Designing a minibinder for a PRC-barrel protein

The target is a PRC-barrel domain-containing protein from the DPANN group of archaea, possibly just one domain of it. The site combines nonpolar strand residues with neighboring helices and a lysine-rich loop.

Target sequence: MASKKFAIAKQLGGKRVITNKGEEIGRLSDMLIEEKSGKIDALLIEPNRESKLARNLATHDKLAIVPYKSVFAVSDVIVVDESLLA

Starting 92-residue minibinder: SNVVEGELEREPDGTWRIRIRSTKRGDIDYRARPGISSEHLLAKFVFLLLLRRRVTRAQIPAVADEIVEVFRRGGVPVSEDAAIAALRRFVQ

Here is the predicted structure of the unmutated complex.
């Protein structure tokens, strides 16, 4: 798992994360950063407990992992491709 | 009413500092480690900017020009085409 930066977590929060099929899976909390390259590896979200999809995601410190490659839109909400969620 | 501006600075120790300032939302103050490529730095800057700033497809050329200027001032020149591509990844 790539390292993350603690100072960013509280400054990033709030945006809802919704799949391309309209399912809200959580809210953005933090990012996982690949230490050597600096690439964003994943978003960490506070999972929506009412979402079966969100509950099936792998976790890091109680936050659900959303692969960065699954993100295809950032606007009022973050939209992810459900087919890319492991 | 919500004005969002980004800044990029190289610290004396070689780290990069990205600051996204927002008049109505919290600021982002993020540090990237030395050695990050300009492509990854640009991608990260754009993602962080979009967490605060709503950008429509029509606005992409103007916002790309702003990003090019920010990166020029930060000493990491990027092309307008690269900035446009980074924005189009996430702006529908």
């Amino acid at each position: 798992m790539a390292s993350k930066k603690f100072a960013i977590a509280k400054q990033l929060g709030g945006k809802r994360v919704i799949t391309n099929k309209g399912e809200e899976i959580g809210r953005l909390s933090d990012m996982l950063i690949e230490e050597k390259s600096g690439k964003i590896d994943a978003l960490l979200i506070e999972p929506n407990r009412e979402s079966k999809l969100a509950r099936n995601l792998a976790t890091h410190d109680k936050l659900a992992i959303v692969p960065y490659k699954s993100v295809f839109a950032v606007s009022d909400v973050i939209v992810v491709d459900e087919s890319l969620l492991a | 009413s919500n004005v969002v501006e980004g800044e990029l600075e190289r610290e004396p120790d070689g780290t990069w500092r990205i600051r996204i300032r927002s008049t109505k939302r919290g600021d982002i103050d993020y540090r990237a480690r030395p050695g990050i490529s300009s492509e990854h730095l640009l991608a990260k800057f754009v993602f962080l900017l979009l967490l605060r700033r709503r950008v429509t497809r029509a606005q992409i050329p103007a916002v790309a020009d702003e990003i090019v200027e920010v990166f020029r001032r930060g000493g990491v020149p990027v092309s307008e085409d690269a900035a446009i591509a980074a924005l189009r990844r996430f702006v529908q």

The binder lays its first helix across target L12, L28, M31 and I40, while its tail runs beside target F72 to V74. All structures are computed, and each change's effect is inferred from a model's assessment of the interface, not measured. Every design is compared with its parent, the best design so far.

The first design changes R to P at position 54 and F to L at position 90. By the model's reckoning, it is a much stronger binder than the start. Loop position 54 gives up a salt bridge with target D76. Position 90, in the third helix, loses target Y68 and V71 but keeps its side-chain contact and backbone hydrogen bond with V74, while binder Y30 now reaches target M31. These contacts don't explain the gain or apportion the credit. Both changes carry forward.

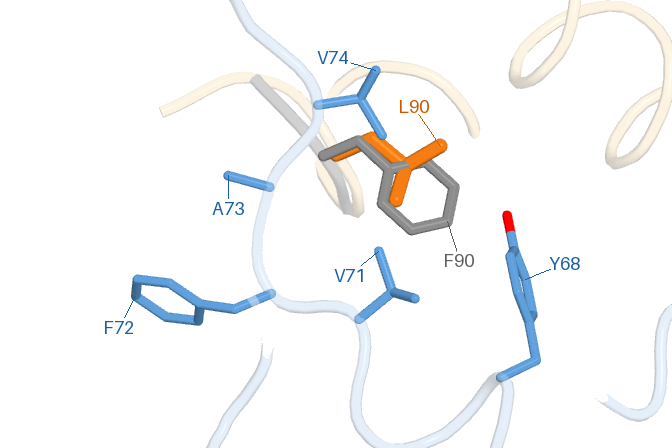
F to L at position 90 beside target Y68, V71 and V74, with the old side chain gray, the new one orange and target residues blue. Throughout, dashed lines are the polar contacts of just the one model drawn; the text goes by what most predictions agree on, which may be fewer bonds.

Next comes L to R at position 90. One would expect this variant to bind far more weakly than the parent, and the model cannot place it reliably. Leucine rests against target V74, a greasy neighbor that likely suits a charged side chain poorly.

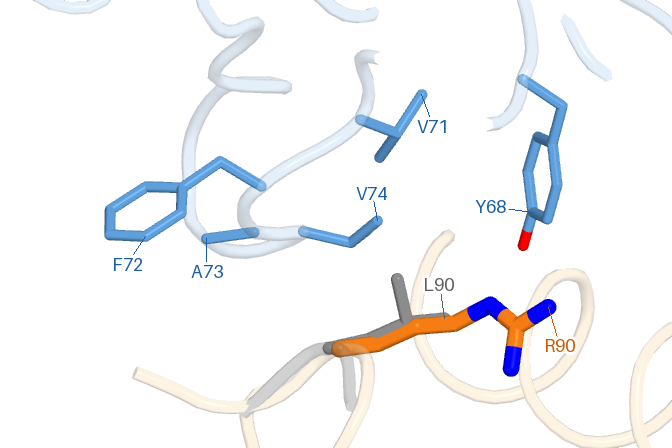
L to R at position 90, overlaid on the parent's pose near target V71 and V74.

With F to L at position 47 and R to K at position 52, both in the first helix, the predicted interaction loses strength. Phenylalanine spans target M31, I40, L43, Y68 and V74, whereas leucine reaches only I40 and Y68. Lysine also drops arginine's hydrogen bond to the target Q11 backbone. Either loss could matter.

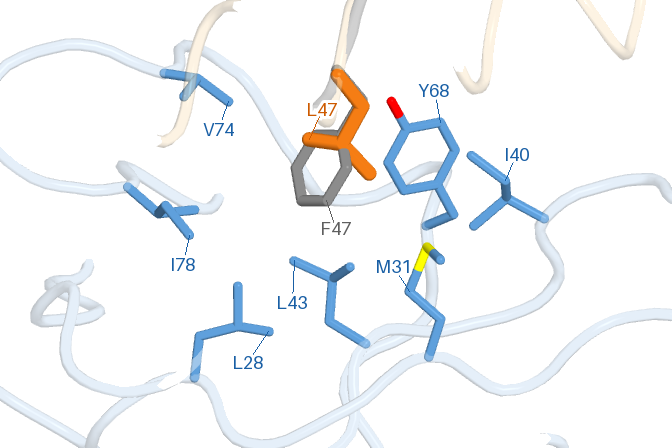
F to L at position 47 among target M31, I40, L43, Y68 and V74.

Changing F to N at position 47 and L to I at position 51 greatly weakens the modelled complex. No trustworthy pose emerges. A small polar group replaces the ring in a nonpolar pocket, and a differently branched side chain replaces the leucine against target L12, K15 and L28. Their effects can't be separated.

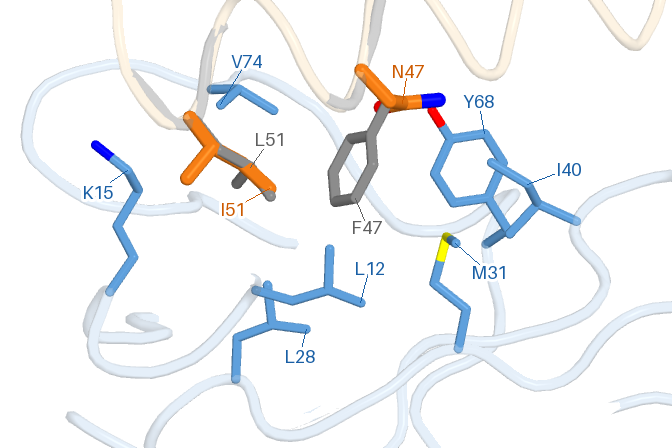
F to N at position 47 and L to I at position 51, overlaid on the parent's pose near target L12, L28, I40 and Y68.

Now take Y in place of L at position 51. The predicted hold is looser. Tyrosine adds hydrogen bonds to the backbone of target L12, G13 and K15, but binder Y30 loses target M31 and binder F47 loses target I40. The ring may gain its local bonds at the expense of packing elsewhere.

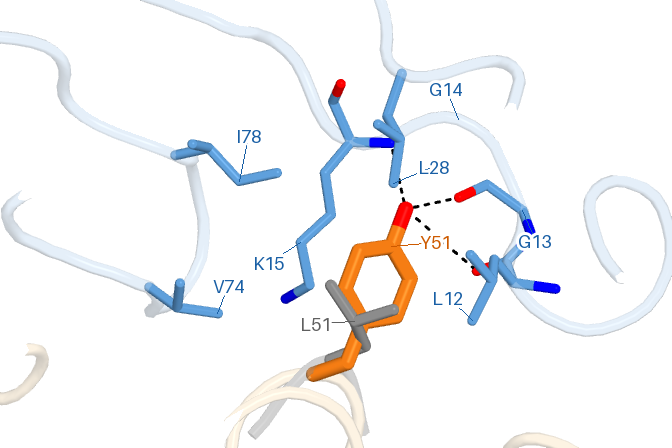
L to Y at position 51 beside target L12, G13, K15 and L28.

L to I at position 48, in the first helix, probably makes no real difference to binding. Leucine grazes target L12 and M31, and isoleucine grazes only M31, so this similarly sized nonpolar replacement has little to disturb. The parent stays.

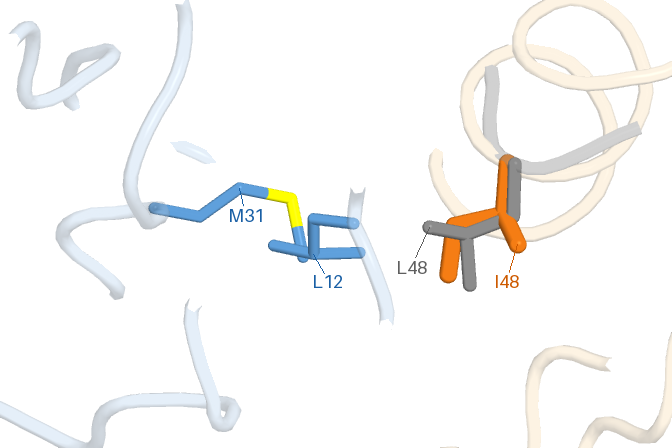
L to I at position 48 near target L12 and M31.

Another design changes I to Y at position 28 and Q to Y at position 92. The model rates it a far weaker binder and finds no dependable pose. In the parent, the isoleucine extends from the third strand to target L12, and the terminal glutamine touches target A73 and hydrogen-bonds to the F72 backbone. Either tyrosine might be too bulky.

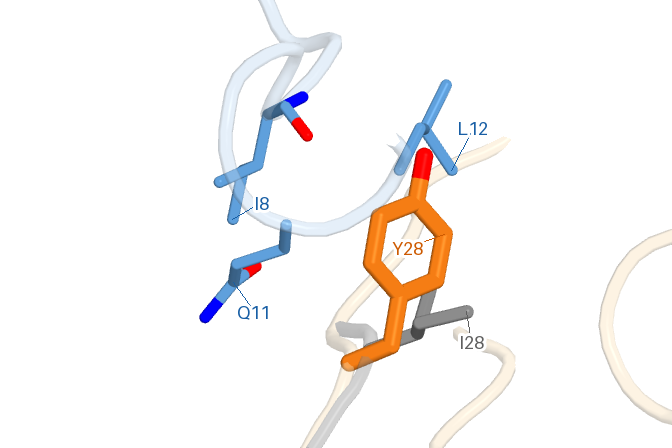
I to Y at position 28, overlaid on the parent's pose near target I8, Q11 and L12.

With L to H at position 48, one would expect much weaker binding. The model is unsure how the pair fits together. Although leucine only brushes target L12 and M31, and isoleucine is tolerated, a polar ring seems unwelcome between these nonpolar neighbors.

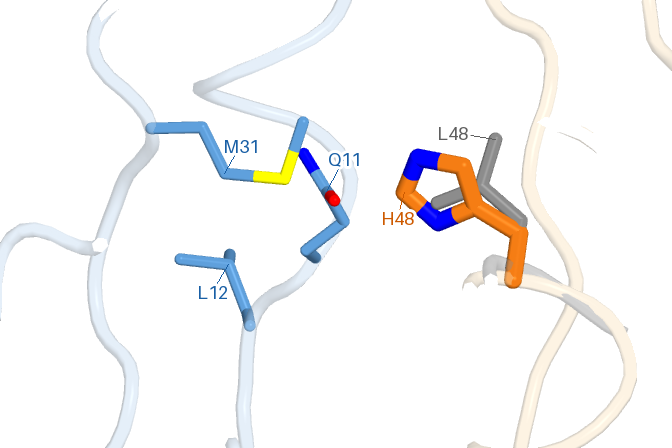
L to H at position 48 near target Q11, L12 and M31.

After R to I at position 33, the computed interaction gains strength. In the parent, this loop arginine hydrogen-bonds to the backbone of target K36. Isoleucine instead lies against target S37 and G38, whose small size lets it approach closely. Removing a positive charge beside a lysine-rich loop may also help. This becomes the parent.

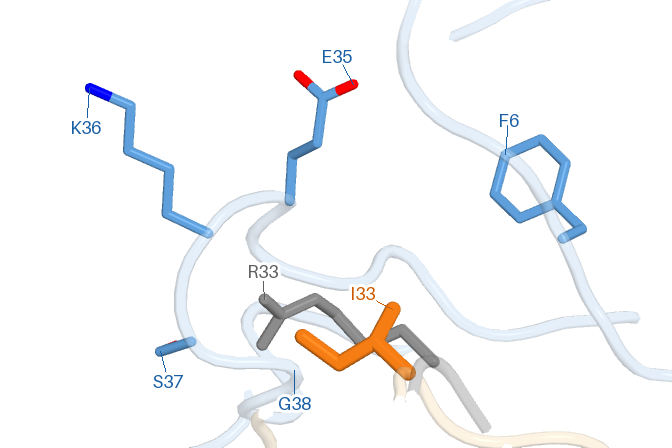
R to I at position 33 beside target K36, S37 and G38.

Changing T to S at position 23 and A to E at position 43 leaves the modelled complex about as stable as before. Loop position 23 makes no lasting target contact either way. The glutamate, in the first helix, reaches target Y68, while binder R89 loses a hydrogen bond to the target V71 backbone. Neither change is kept.

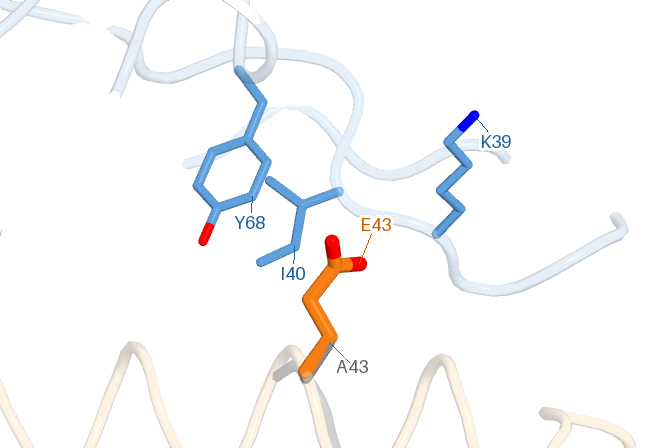
A to E at position 43 near target K39, I40 and Y68.

The next change is K to L at position 44, in the first helix. The predicted hold is tighter. Lysine touches target I40 and hydrogen-bonds to the G38 backbone. Leucine gives up that bond but touches both I40 and M31, suggesting that covering this nonpolar patch is worth more. The change carries forward.

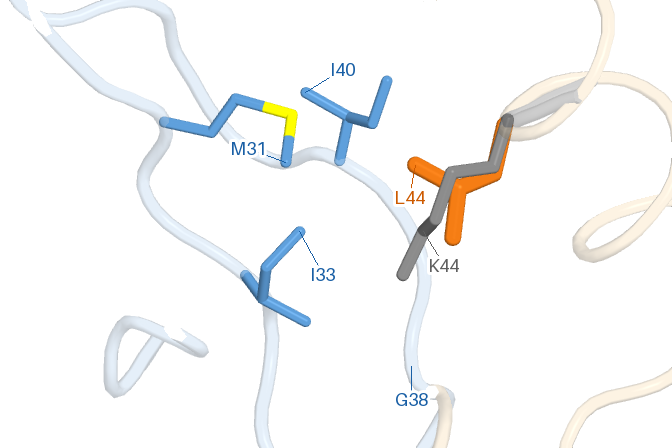
K to L at position 44 beside target M31, G38 and I40.

L to W at position 51 probably impairs binding severely. Tryptophan keeps target K15 and L28, and the binder backbone gains a hydrogen bond to K15. Other contacts appear too, but binder L44 and L48 both lose target M31. As with tyrosine, a large ring here appears to unseat nearby packing.

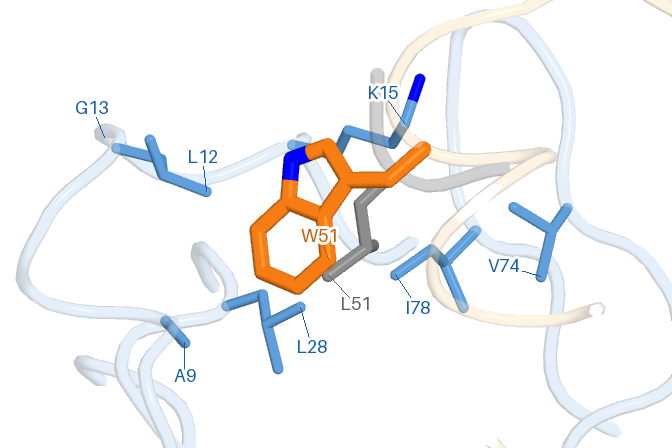
L to W at position 51 beside target L12, K15 and L28.

With R to K at position 89, in the third helix, the model sees about as good a binder as the parent. Arginine's hydrogen bond to the target V71 backbone gives way to a glancing contact with F72, so that bond looks dispensable. The parent keeps arginine.

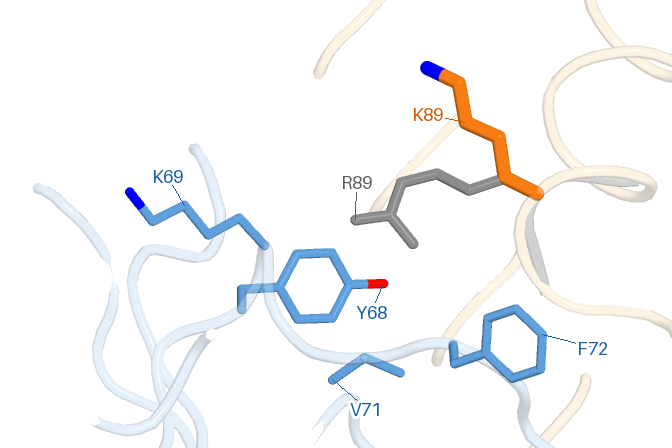
R to K at position 89 near target V71 and F72.

For L to A at position 90, one would expect weaker binding. The backbone hydrogen bond with target V74 survives, but the side-chain contact goes, as does binder R89's bond to target V71. Binder P54 picks up target S75. Alanine is probably too short to cover the valine.

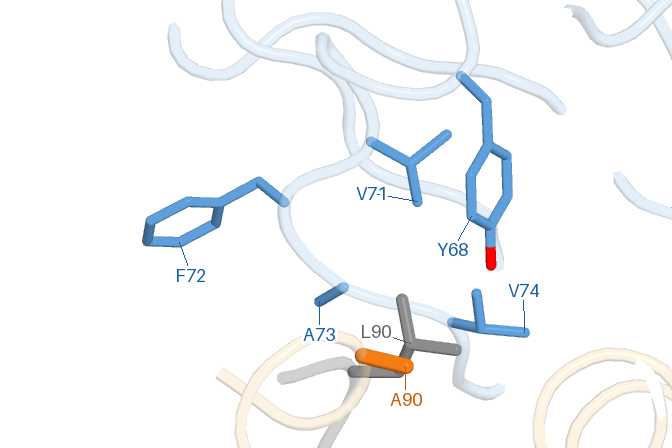
L to A at position 90 beside target V71, A73 and V74.

After R to S at position 31, the predicted interaction keeps roughly its strength. Neither side chain at this third-strand position steadily touches the target, which fits the indifference. The parent is unchanged.

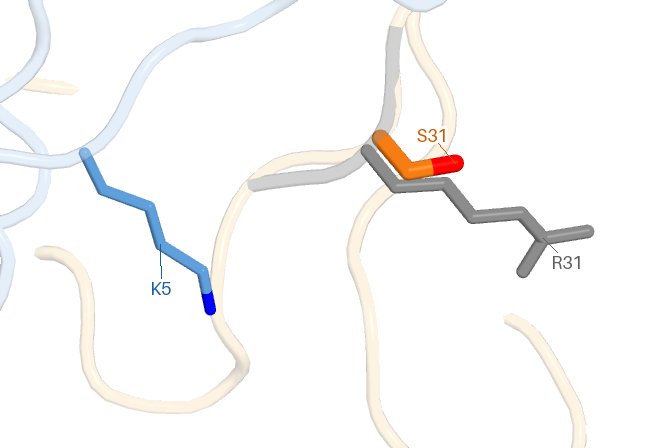
R to S at position 31 with target K5.

Pairing G to Y at position 26 with L to I at position 48 sharply weakens the computed complex. Loop position 26 stays clear of the target, while position 48 loses its now steady contact with target M31. Isoleucine was harmless in an earlier parent, so the lost glycine flexibility is a suspect, but the blame remains uncertain.

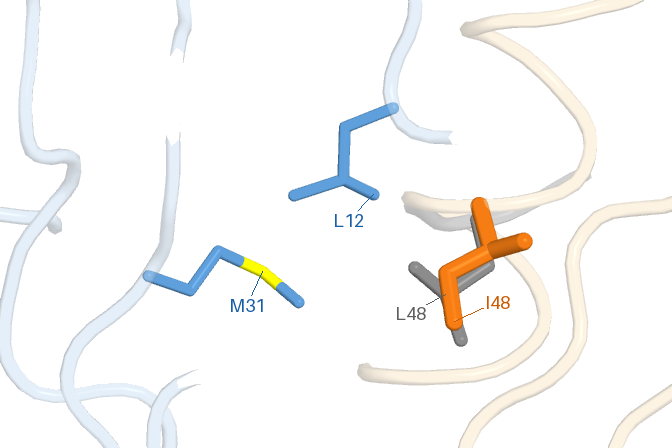
L to I at position 48 near target L12 and M31.

Then comes F to P at position 47. The predicted hold is far looser. Proline only skims target I40 and Y68, and binder L44 loses target M31, though new contacts appear at target I8, E35 and S37. Proline leaves the pocket largely empty and may also distort the helix.

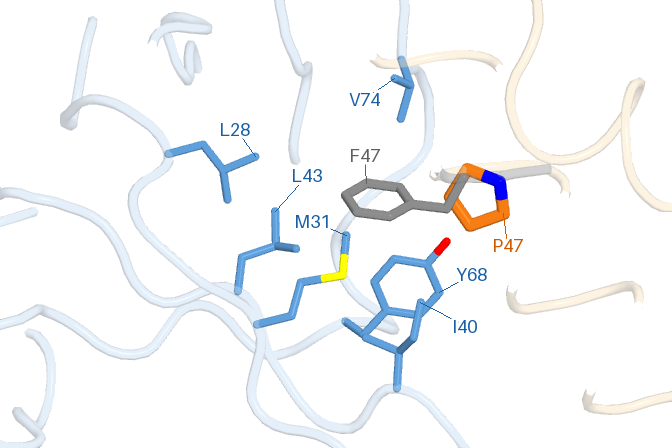
F to P at position 47 among target M31, I40, L43, Y68 and V74.

F to A at position 47 probably damages binding heavily. Alanine has no lasting target contact, the binder shifts position, and binder L44 loses target M31. Since alanine suits helices well, the missing ring is the likely cause.

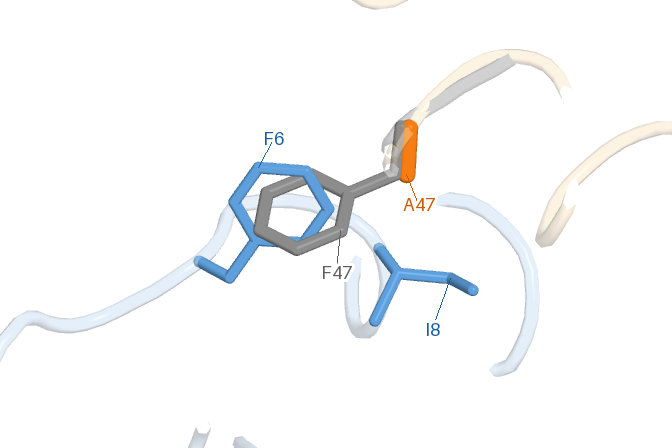
F to A at position 47, with the parent overlaid on the new pose near target F6 and I8.

The best design therefore carries R to I at position 33, K to L at position 44, R to P at position 54 and F to L at position 90. It is predicted to bind far better than the start, with a confidently modelled interface.

Final sequence: SNVVEGELEREPDGTWRIRIRSTKRGDIDYRAIPGISSEHLLALFVFLLLLRRPVTRAQIPAVADEIVEVFRRGGVPVSEDAAIAALRRLVQ

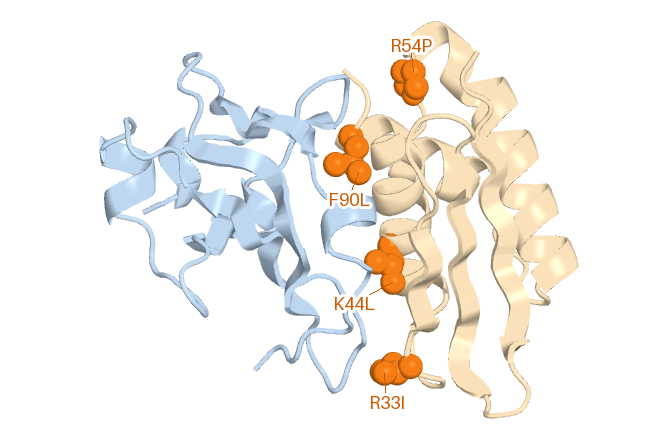
The final complex, with the target pale blue, the binder pale orange and side chains that differ from the start as orange spheres.

The predictions favor a binder that covers this target's nonpolar face with well-fitted side chains. At the center is phenylalanine at binder position 47, spanning target M31, I40, L43, Y68 and V74. Around it, they favor leucine at 44 against target M31 and I40, an aliphatic residue at 48 near M31, and leucine at 51 against K15 and L28. At the edges, they favor isoleucine at binder position 33 against target S37 and G38, and leucine at 90 against V74, where the backbones also hydrogen-bond. Binder positions 31 and 89 tolerate the replacements tried.

The model disfavors shrinking position 47, large rings at 51, histidine at 48, and arginine or alanine at 90. Extra hydrogen bonds do not appear to make up for disturbed packing around target M31.